# Designing a minibinder against a beta-lactamase-related protein

The target is a beta-lactamase-related domain-containing protein from Actinomycetes.

Target sequence: MSSCLAIARIDRNEVEELISGDTSLLGGLDQRQIDEYSSFDLGSITKVLSTTSILIKFLETERLGIDNKVSKFLPAWDKGKKSEITLRHLLSHNSGLPAWRPFYISCQTADEVHSHISQIDLEQEPGTKFTYSDLGFITLGRIIEIVGSHNLDDIFYKVIAEPLGLASTKFGKPTDLNNVVATSIGDSIEYKMVESKKPYVIPEHSTDFARWRSHVLSGEINDGNSFHCFSGIAGHAGLFSNLIDLISFTQELNNSFKGEGFFDSRILNEFLAPSLEDSQGLGFKRWSVGPKSWSFGHFGFTGTGFAFHGRSQQALVYLTNRLHTVGEFKPMVEIWDSEFKNFSTRIARAS

Starting binder: MRIRLSISFDPATGRKIIRFDNDDPDHHPHFPDDFRDRFRDMFDHLRHHRHHFHLDDDDLDRIWDAGEEIRENGGSFEITIDDD

Backbone model:
């Protein structure tokens, strides 16, 4: 059982919050009761809140096209089947790239990671199979930096966080180190993944890496690739945020859905449409709430999630530190599905 | 408008504090009917998560009873539950 839970259910501008618990299970000077400003490691929500959101804004200003080839920005990709991969393929997880690799074992810098990805063999033909891929979003992060001519965190701040007033959402570390929830014991989960070769079959060996973290993570990004190779600033993971900022972001997505918001509704709707799988758009996950009715969002390995239902203007924000537990933690999908069922029932009653 | 149901736990004493409030004092709503229905919906949501918050049946009864008094108290309450 995690040490805390912060949930918001949103109906337009009306917000219901359920907040309980502490920043850590381990007693000490830094343990405190959480509030709506407590920072959570967002994990894969980063893919939407930063990377996808920035790409929507770049499309609005025609700085790139969704069907541009990756090789237009990354010439090393102009070889073989990688020359066929588009930004759309990366965003929809249809590129053929592997899902995950522990790049930090053999790479120390972002440039080394990107060089390594350029040389990795595809597992499938581009555009033919859905495989959720961190490598795809790591690559989108680099493309954003090339197009925007700045570091990803600077671009995120100027393009997304500042205009939306997300004052507590940033890469790498939280804004208030005294109010952040603890996550896992170091790199222990990824260490086990590398040792067991599960769930991903990988060629790397844990004995080739000397920088495994062994302390409880508090204010450090949990994702190993982001932390060890990107200083916590990567397209797939690296944001800290809180309940208040995520409420604002989900309300803004709902406003944009109806044509009254920060994101152009025509482009947003293209991103929300299904790709090869009904459950996946461009960056956004899709969850059915009834016949021909869908909510959109993302959840993160660290125990975070959000969803919005544009037609009803309802949204859900769900924040935990599920990896911070005595004993075993529940699969994220089980936690999310339980709360999402409550959310979808609420949508049905309002219709 | 924002309404909040929050639970704090003091590990030194085992005490729980349950607070229901409107965190927007400049927009004091009158909620004769709607507010009570909204509290009931939030209570059901709290009950769904009861095990995460270590709330037994007696705790839930006390929260519900405090919510029944909302119509008299302007829509907020705070209760303290001691763990013996």
């Amino acid at each position: 059982m995690s040490s805390c839970l912060a949930i918001a259910r949103i109906d337009r501008n009306e917000v219901e919050e359920l907040i309980s618990g502490d920043t850590s299970l381990l007693g000490g000077l830094d343990q405190r009761q959480i509030d709506e400003y407590s920072s959570f490691d967002l994990g894969s929500i980063t893919k939407v809140l930063s990377t996808t959101s920035i790409l929507i804004k770049f499309l609005e200003t025609e700085r790139l096209g969704i069907d541009n080839k990756v090789s237009k920005f990354l010439p090393a990709w102009d070889k073989g089947k990688k020359s066929e991969i588009t930004l759309r393929h990366l965003l929809s997880h249809n590129s053929g790239l592997p899902a995950w690799r522990p790049f930090y074992i053999s790479c120390q810098t972002a440039d080394e990671v990107h060089s390594h990805i350029s040389q990795i063999d595809l597992e499938q033909e581009p555009g033919t199979k859905f495989t959720y891929s961190d490598l795809g979003f790591i690559t989108l992060g680099r493309i954003i930096e090339i197009v925007g001519s700045h570091n990803l965190d600077d671009i995120f701040y100027k393009v997304i966080a500042e205009p939306l007033g997300l004052a507590s959402t940033k890469f790498g570390k939280p804004t208030d180190l005294n109010n952040v929830v603890a996550t896992s014991i170091g790199d222990s989960i990824e260490y086990k993944m590398v040792e067991s070769k599960k769930p991903y079959v990988i060629p790397e060996h844990s004995t080739d890496f000397a920088r495994w973290r062994s302390h409880v993570l508090s204010g450090e990004i949990n994702d190993g690739n982001s932390f060890h190779c990107f200083s916590g600033i990567a397209g797939h993971a690296g944001l800290f945020s809180n309940l208040i900022d995520l409420i604002s972001f989900t309300q803004e997505l709902n406003n944009s859905f109806k044509g009254e918001g920060f994101f152009d509704s025509r482009i947003l709707n293209e991103f929300l449409a299904p790709s090869l799988e009904d459950s996946q758009g461009l960056g956004f996950k899709r969850w059915s709430v009834g016949p021909k009715s869908w909510s959109f969002g993302h959840f993160g390995f660290t125990g975070t999630g959000f969803a919005f239902h544009g037609r009803s203007q309802q949204a859900l924000v769900y924040l935990t530190n599920r990896l911070h537990t005595v004993g075993e933690f529940k699969p994220m999908v089980e936690i999310w599905d339980s709360e999402f069922k409550n959310f979808s029932t609420r949508i049905a009653r309002a219709s | 408008m924002r309404i909040r149901l929050s639970i704090s736990f003091d590990p030194a004493t085992g005490r729980k504090i349950i607070r229901f409030d409107n965190d927007d004092p400049d927009h004091h709503p009158h909620f004769p009917d709607d507010f009570r229905d909204r509290f009931r919906d939030m209570f059901d949501h709290l009950r769904h998560h009861r095990h995460h918050f270590h709330l037994d049946d007696d705790d839930l009864d006390r929260i519900w009873d405090a919510g029944e008094e909302i119509r008299e108290n302007g829509g907020s309450f705070e209760i303290t539950i001691d763990d013996d």

Every structure and binding outcome here is computed, and none has been measured.

## 1. R38N and M42Y

The binder with R38N and M42Y comes out far behind in the prediction, so the starting design stays. In the binder's helix, R38 originally forms a salt bridge with target E14, while M42 only grazes target R9, E16 and E17. The variant cannot be placed reliably on the target. Losing the positive charge or adding a bulky ring could be responsible.

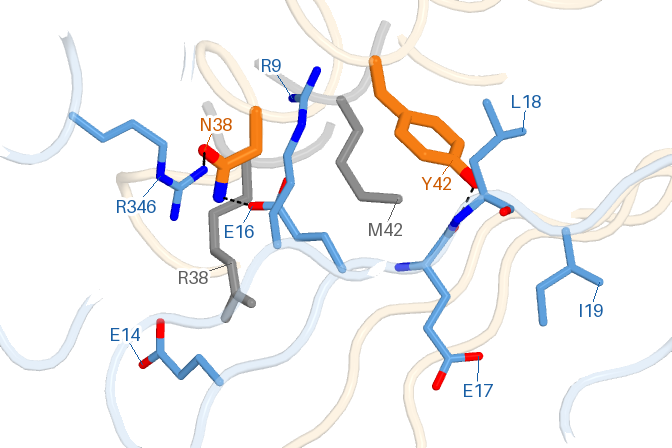
R38N and M42Y, with old side chains in gray, new ones in orange and target residues, including R9, E14, E16 and E17, in blue. Only one of the repeated predictions is pictured each time, with dashes for its possible hydrogen bonds; the discussion ignores those that don't recur across predictions.

## 2. R2Y and D10I

R2Y with D10I is strongly disfavored by the calculation, and neither is kept. On the binder's first strand, R2 rests against target V15 and pairs with the charge of target E17, whereas D10 only brushes target Q33. Tyrosine cannot supply that salt bridge, a plausible cost, although the variant's placement is too uncertain to show new contacts.

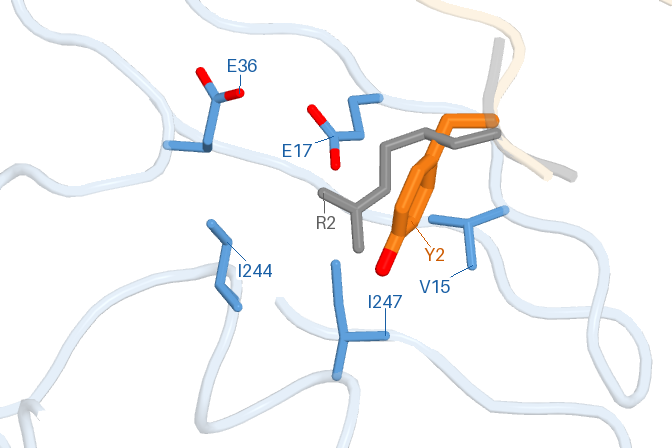
R2Y beside target V15, E17 and E36.

## 3. M42L and H48D

Together, M42L and H48D rank higher and give the best design so far. Binder L42 settles against target L18, a nonpolar contact methionine lacks, and binder L46 joins it there. Position 48 switches its hydrogen bond from target S338 to N342. Nearby, binder D41 trades its salt bridge with target R9 for a backbone hydrogen bond. Better coverage of L18 may explain the gain, but neither change is tested alone.

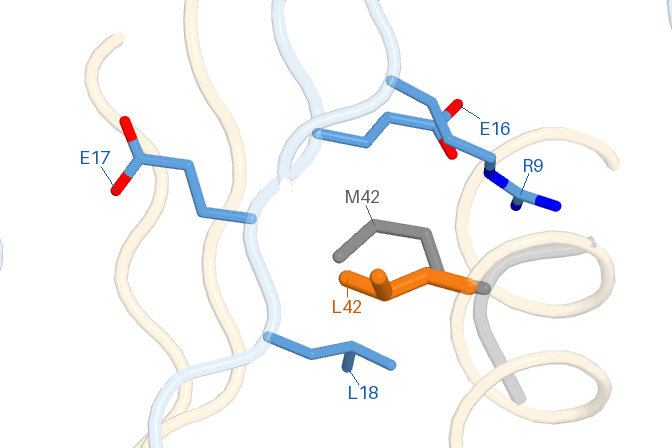
M42L beside target R9, E16, E17 and L18.

## 4. R4Y and S8E

For R4Y with S8E, the predicted effect is strongly negative, and both are dropped. Binder R4 lies across target E17 and I19 and forms salt bridges with E17 and E36, while binder S8 touches target Q33. No dependable arrangement emerges afterward. Removing a positive charge and adding a negative one probably suits this acidic surface poorly.

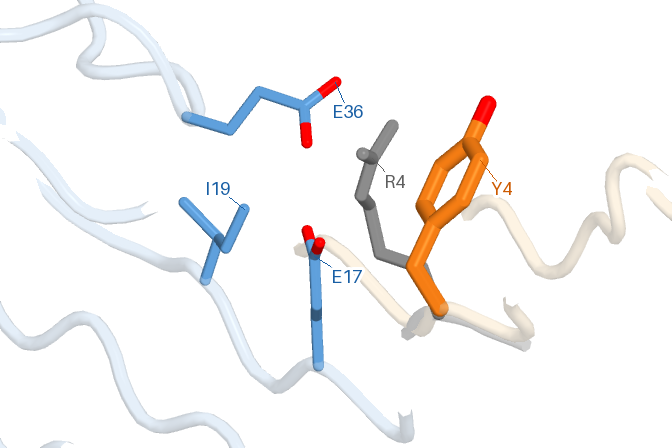
R4Y beside target E17, I19 and E36.

## 5. S6M and D34R

S6M and D34R are predicted to boost binding, and both carry forward. Binder S6 scarcely reaches target I19, but the longer methionine lies against both I19 and D35. Binder position 34 makes no consistent target contact before or after. The added packing is the visible explanation, though a longer-range benefit from the charge reversal is also possible.

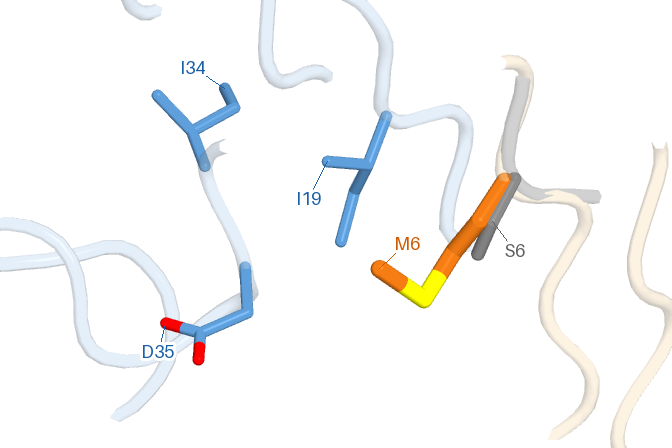
S6M beside target I19, I34 and D35.

## 6. R2V and H45K

With R2V and H45K, the design ranks far lower than the best design so far and is set aside. Binder V2 still touches target E17, but loses arginine's contact with V15 and its salt bridges to E17 and E36. Binder K45 keeps histidine's packing against target I7 and L18 and forms a salt bridge with E339, but loses contact with R9. Binder R38 also gains a salt bridge to target E16. The new charge pairs apparently fail to offset the losses.

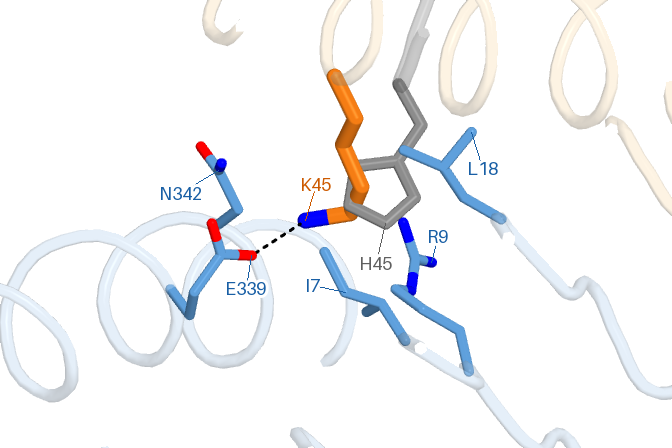
H45K beside target I7, R9, L18 and E339.

## 7. I3S and L42F

The calculation heavily disfavors I3S with L42F, so neither is retained. Binder I3 makes backbone hydrogen bonds with target V15 and E17, pairing the two strands, and its side chain meets target E16. Binder L42 only skims the target in the current model. The variant has no trustworthy placement. Serine favors strands less than isoleucine does, and phenylalanine, like tyrosine earlier, may fit poorly at position 42.

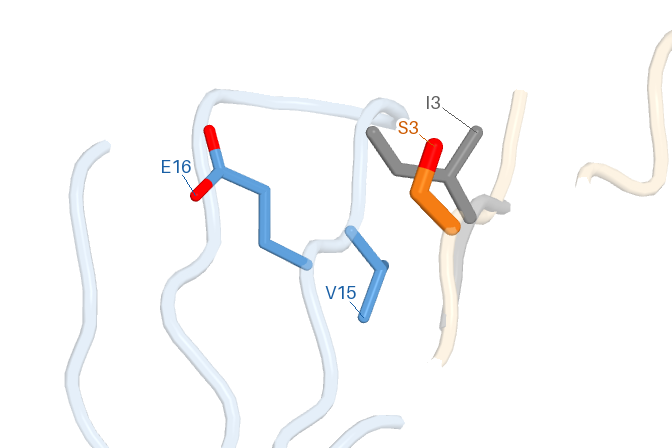
I3S beside target V15 and E16.

## 8. I3L and H52R

I3L with H52R comes out ahead in the prediction and becomes the best design so far. Binder L3 preserves the strand pairing but gives up packing against target E16. Where binder H52 touches only target M1, R52 also reaches target L5 and hydrogen-bonds to S2 and the backbone of C4. Elsewhere, binder R38 gains a salt bridge with target E16, while approaching the like charge of R346. Arginine's reach and hydrogen-bond donors at position 52 plausibly help, although their share is not isolated.

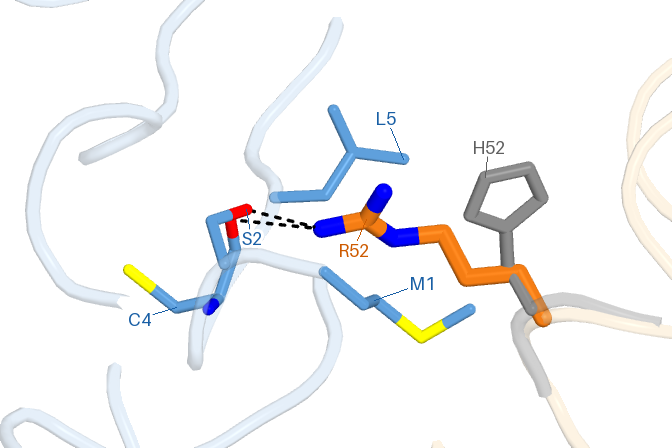
H52R beside target M1, S2, C4 and L5.

## 9. R2L and F53V

R2L and F53V are predicted to diminish binding sharply, and both are discarded. The binder now sits differently. Its position 2 loses the salt bridges to target E17 and E36 and finds no lasting partner. Binder F53 lies against target L5 and S20, whereas V53 meets target V326. Weakening both a strand anchor and a helix anchor may allow the shift.

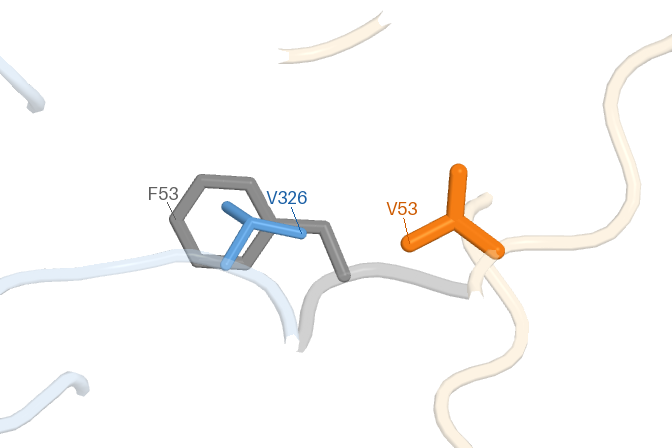
F53V near target V326, with the old binder laid onto the new pose.

## 10. L3I and R38Y

The predicted effect of L3I with R38Y is large and negative, so L3 and R38 stay. Binder I3 recovers its contact with target E16. Binder Y38 rests against target E14 and E16 but cannot reproduce arginine's salt bridges to them. Binder L46 and H49 also lose packing against target L18 and I7, respectively. Since earlier designs accommodate I3, the lost charge is the likelier cause.

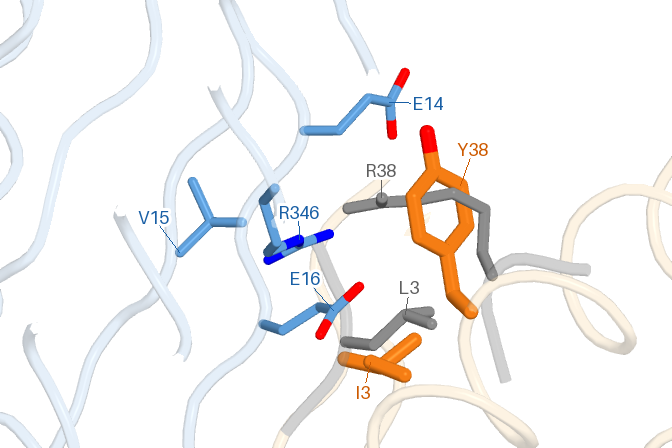
R38Y and L3I beside target E14, V15, E16 and R346.

## 11. L42Y and D48T

L42Y with D48T ranks much lower and is not adopted. Beforehand, binder L42 contacts target E16 and L18, and binder D48 hydrogen-bonds to target N342. Afterward, the binder's position is unresolved. Each aromatic tried at position 42 coincides with this result, which suggests limited room, though each comes with another change.

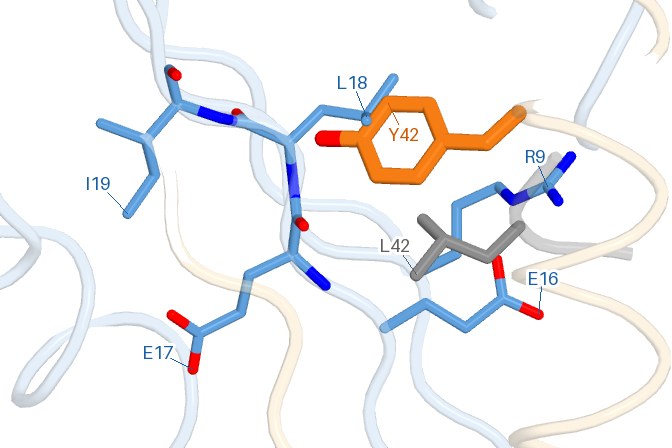
L42Y near target R9, E16 and L18, with the variant laid onto the earlier design's pose.

## 12. M6I and I7R

M6I and I7R put the design far behind in the prediction, and neither carries forward. Binder I7 makes backbone hydrogen bonds with target I19 and S20. R7 instead pairs with the backbone of target E17 and forms salt bridges with E17 and E36. Binder position 6 moves from target I19 and D35 to E16 and L18. The strand thus changes register, perhaps because arginine is drawn toward the acidic patch.

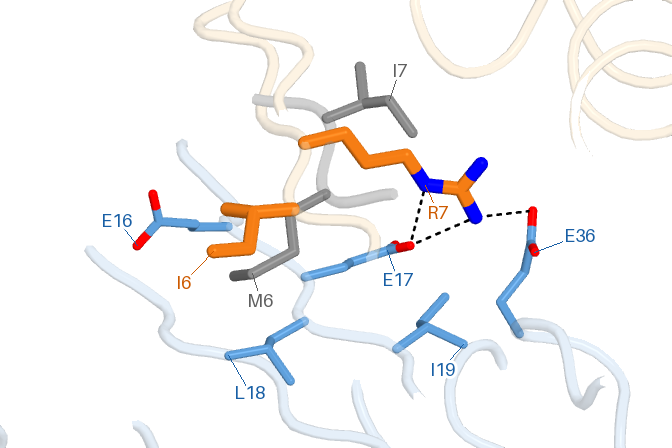
I7R and M6I near target E16, E17, L18, I19 and E36, with the old binder laid onto the new pose.

## 13. N22Y and H45L

N22Y with H45L is favored by the calculation, and both join the best design so far. Position 22, on the binder's second strand, has no persistent target contact with either residue. Binder L45 retains packing against target I7, R9 and L18 but gives up histidine's hydrogen bonds to R9 and E339. Binder L46 and F53 also lose some packing. The contacts alone do not explain the gain, though leucine may be cheaper to bury here than a polar side chain.

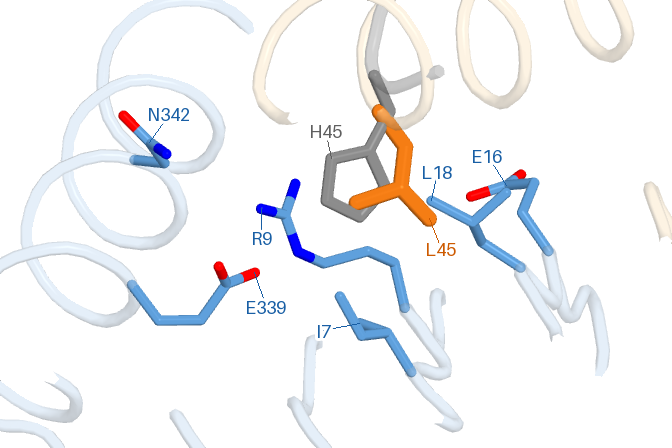
H45L beside target I7, R9, L18 and E339.

## 14. L45T and F53H

The design with L45T and F53H ranks lower, so L45 and F53 remain. Binder T45 still touches target I7 and L18, loses R9 and hydrogen-bonds to R346. Binder H53 replaces phenylalanine's packing against target L18 and S20 with a hydrogen bond to S20, while binder I7 loses its own bond to S20. The new polar contacts seem a poor exchange for nonpolar surface.

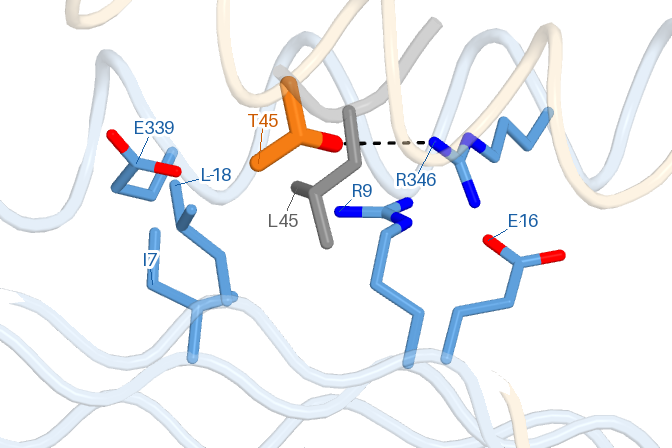
L45T beside target I7, R9, L18 and R346.

## What this target wants from a binder

The overall best design comes from trial 13. It carries I3L, S6M, N22Y, D34R, M42L, H45L, H48D and H52R, ranks far higher than the start, and has a confidently predicted interface.

Final sequence: MRLRLMISFDPATGRKIIRFDYDDPDHHPHFPDRFRDRFRDLFDLLRDHRHRFHLDDDDLDRIWDAGEEIRENGGSFEITIDDD

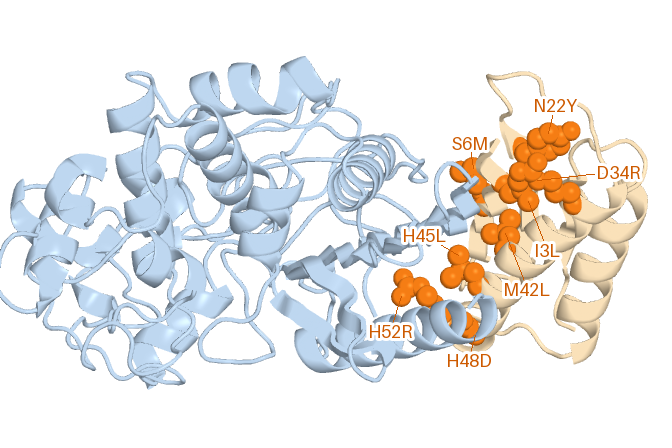
The final complex, with the target in pale blue, the binder in pale orange and side chains that differ from the start as orange spheres.

The predictions favor a binder strand whose positions 1, 3, 5 and 7 pair with the backbone of target V15, E17 and I19, with methionine at 6 covering I19 and D35. They also favor arginines facing the target's acidic residues: binder R2 and R4 by E17 and E36, and binder R38 by E14 and E16. In the final model, binder R34 reaches target E14 too.

Along the binder's helix, the calculation prefers leucines at 42 and 45 and phenylalanine at 53, around target I7, E16 and L18. Polar partners complete this face, with binder D48 at target N342, binder H49 at target E339 and binder R52 at the target's N-terminus.

Disfavored designs remove arginine from binder position 2, 4 or 38, or place serine at 3, arginine at 7, an aromatic at 42, lysine or threonine at 45, or valine or histidine at 53. Because every change is tested in a pair, each single-position preference remains an inference.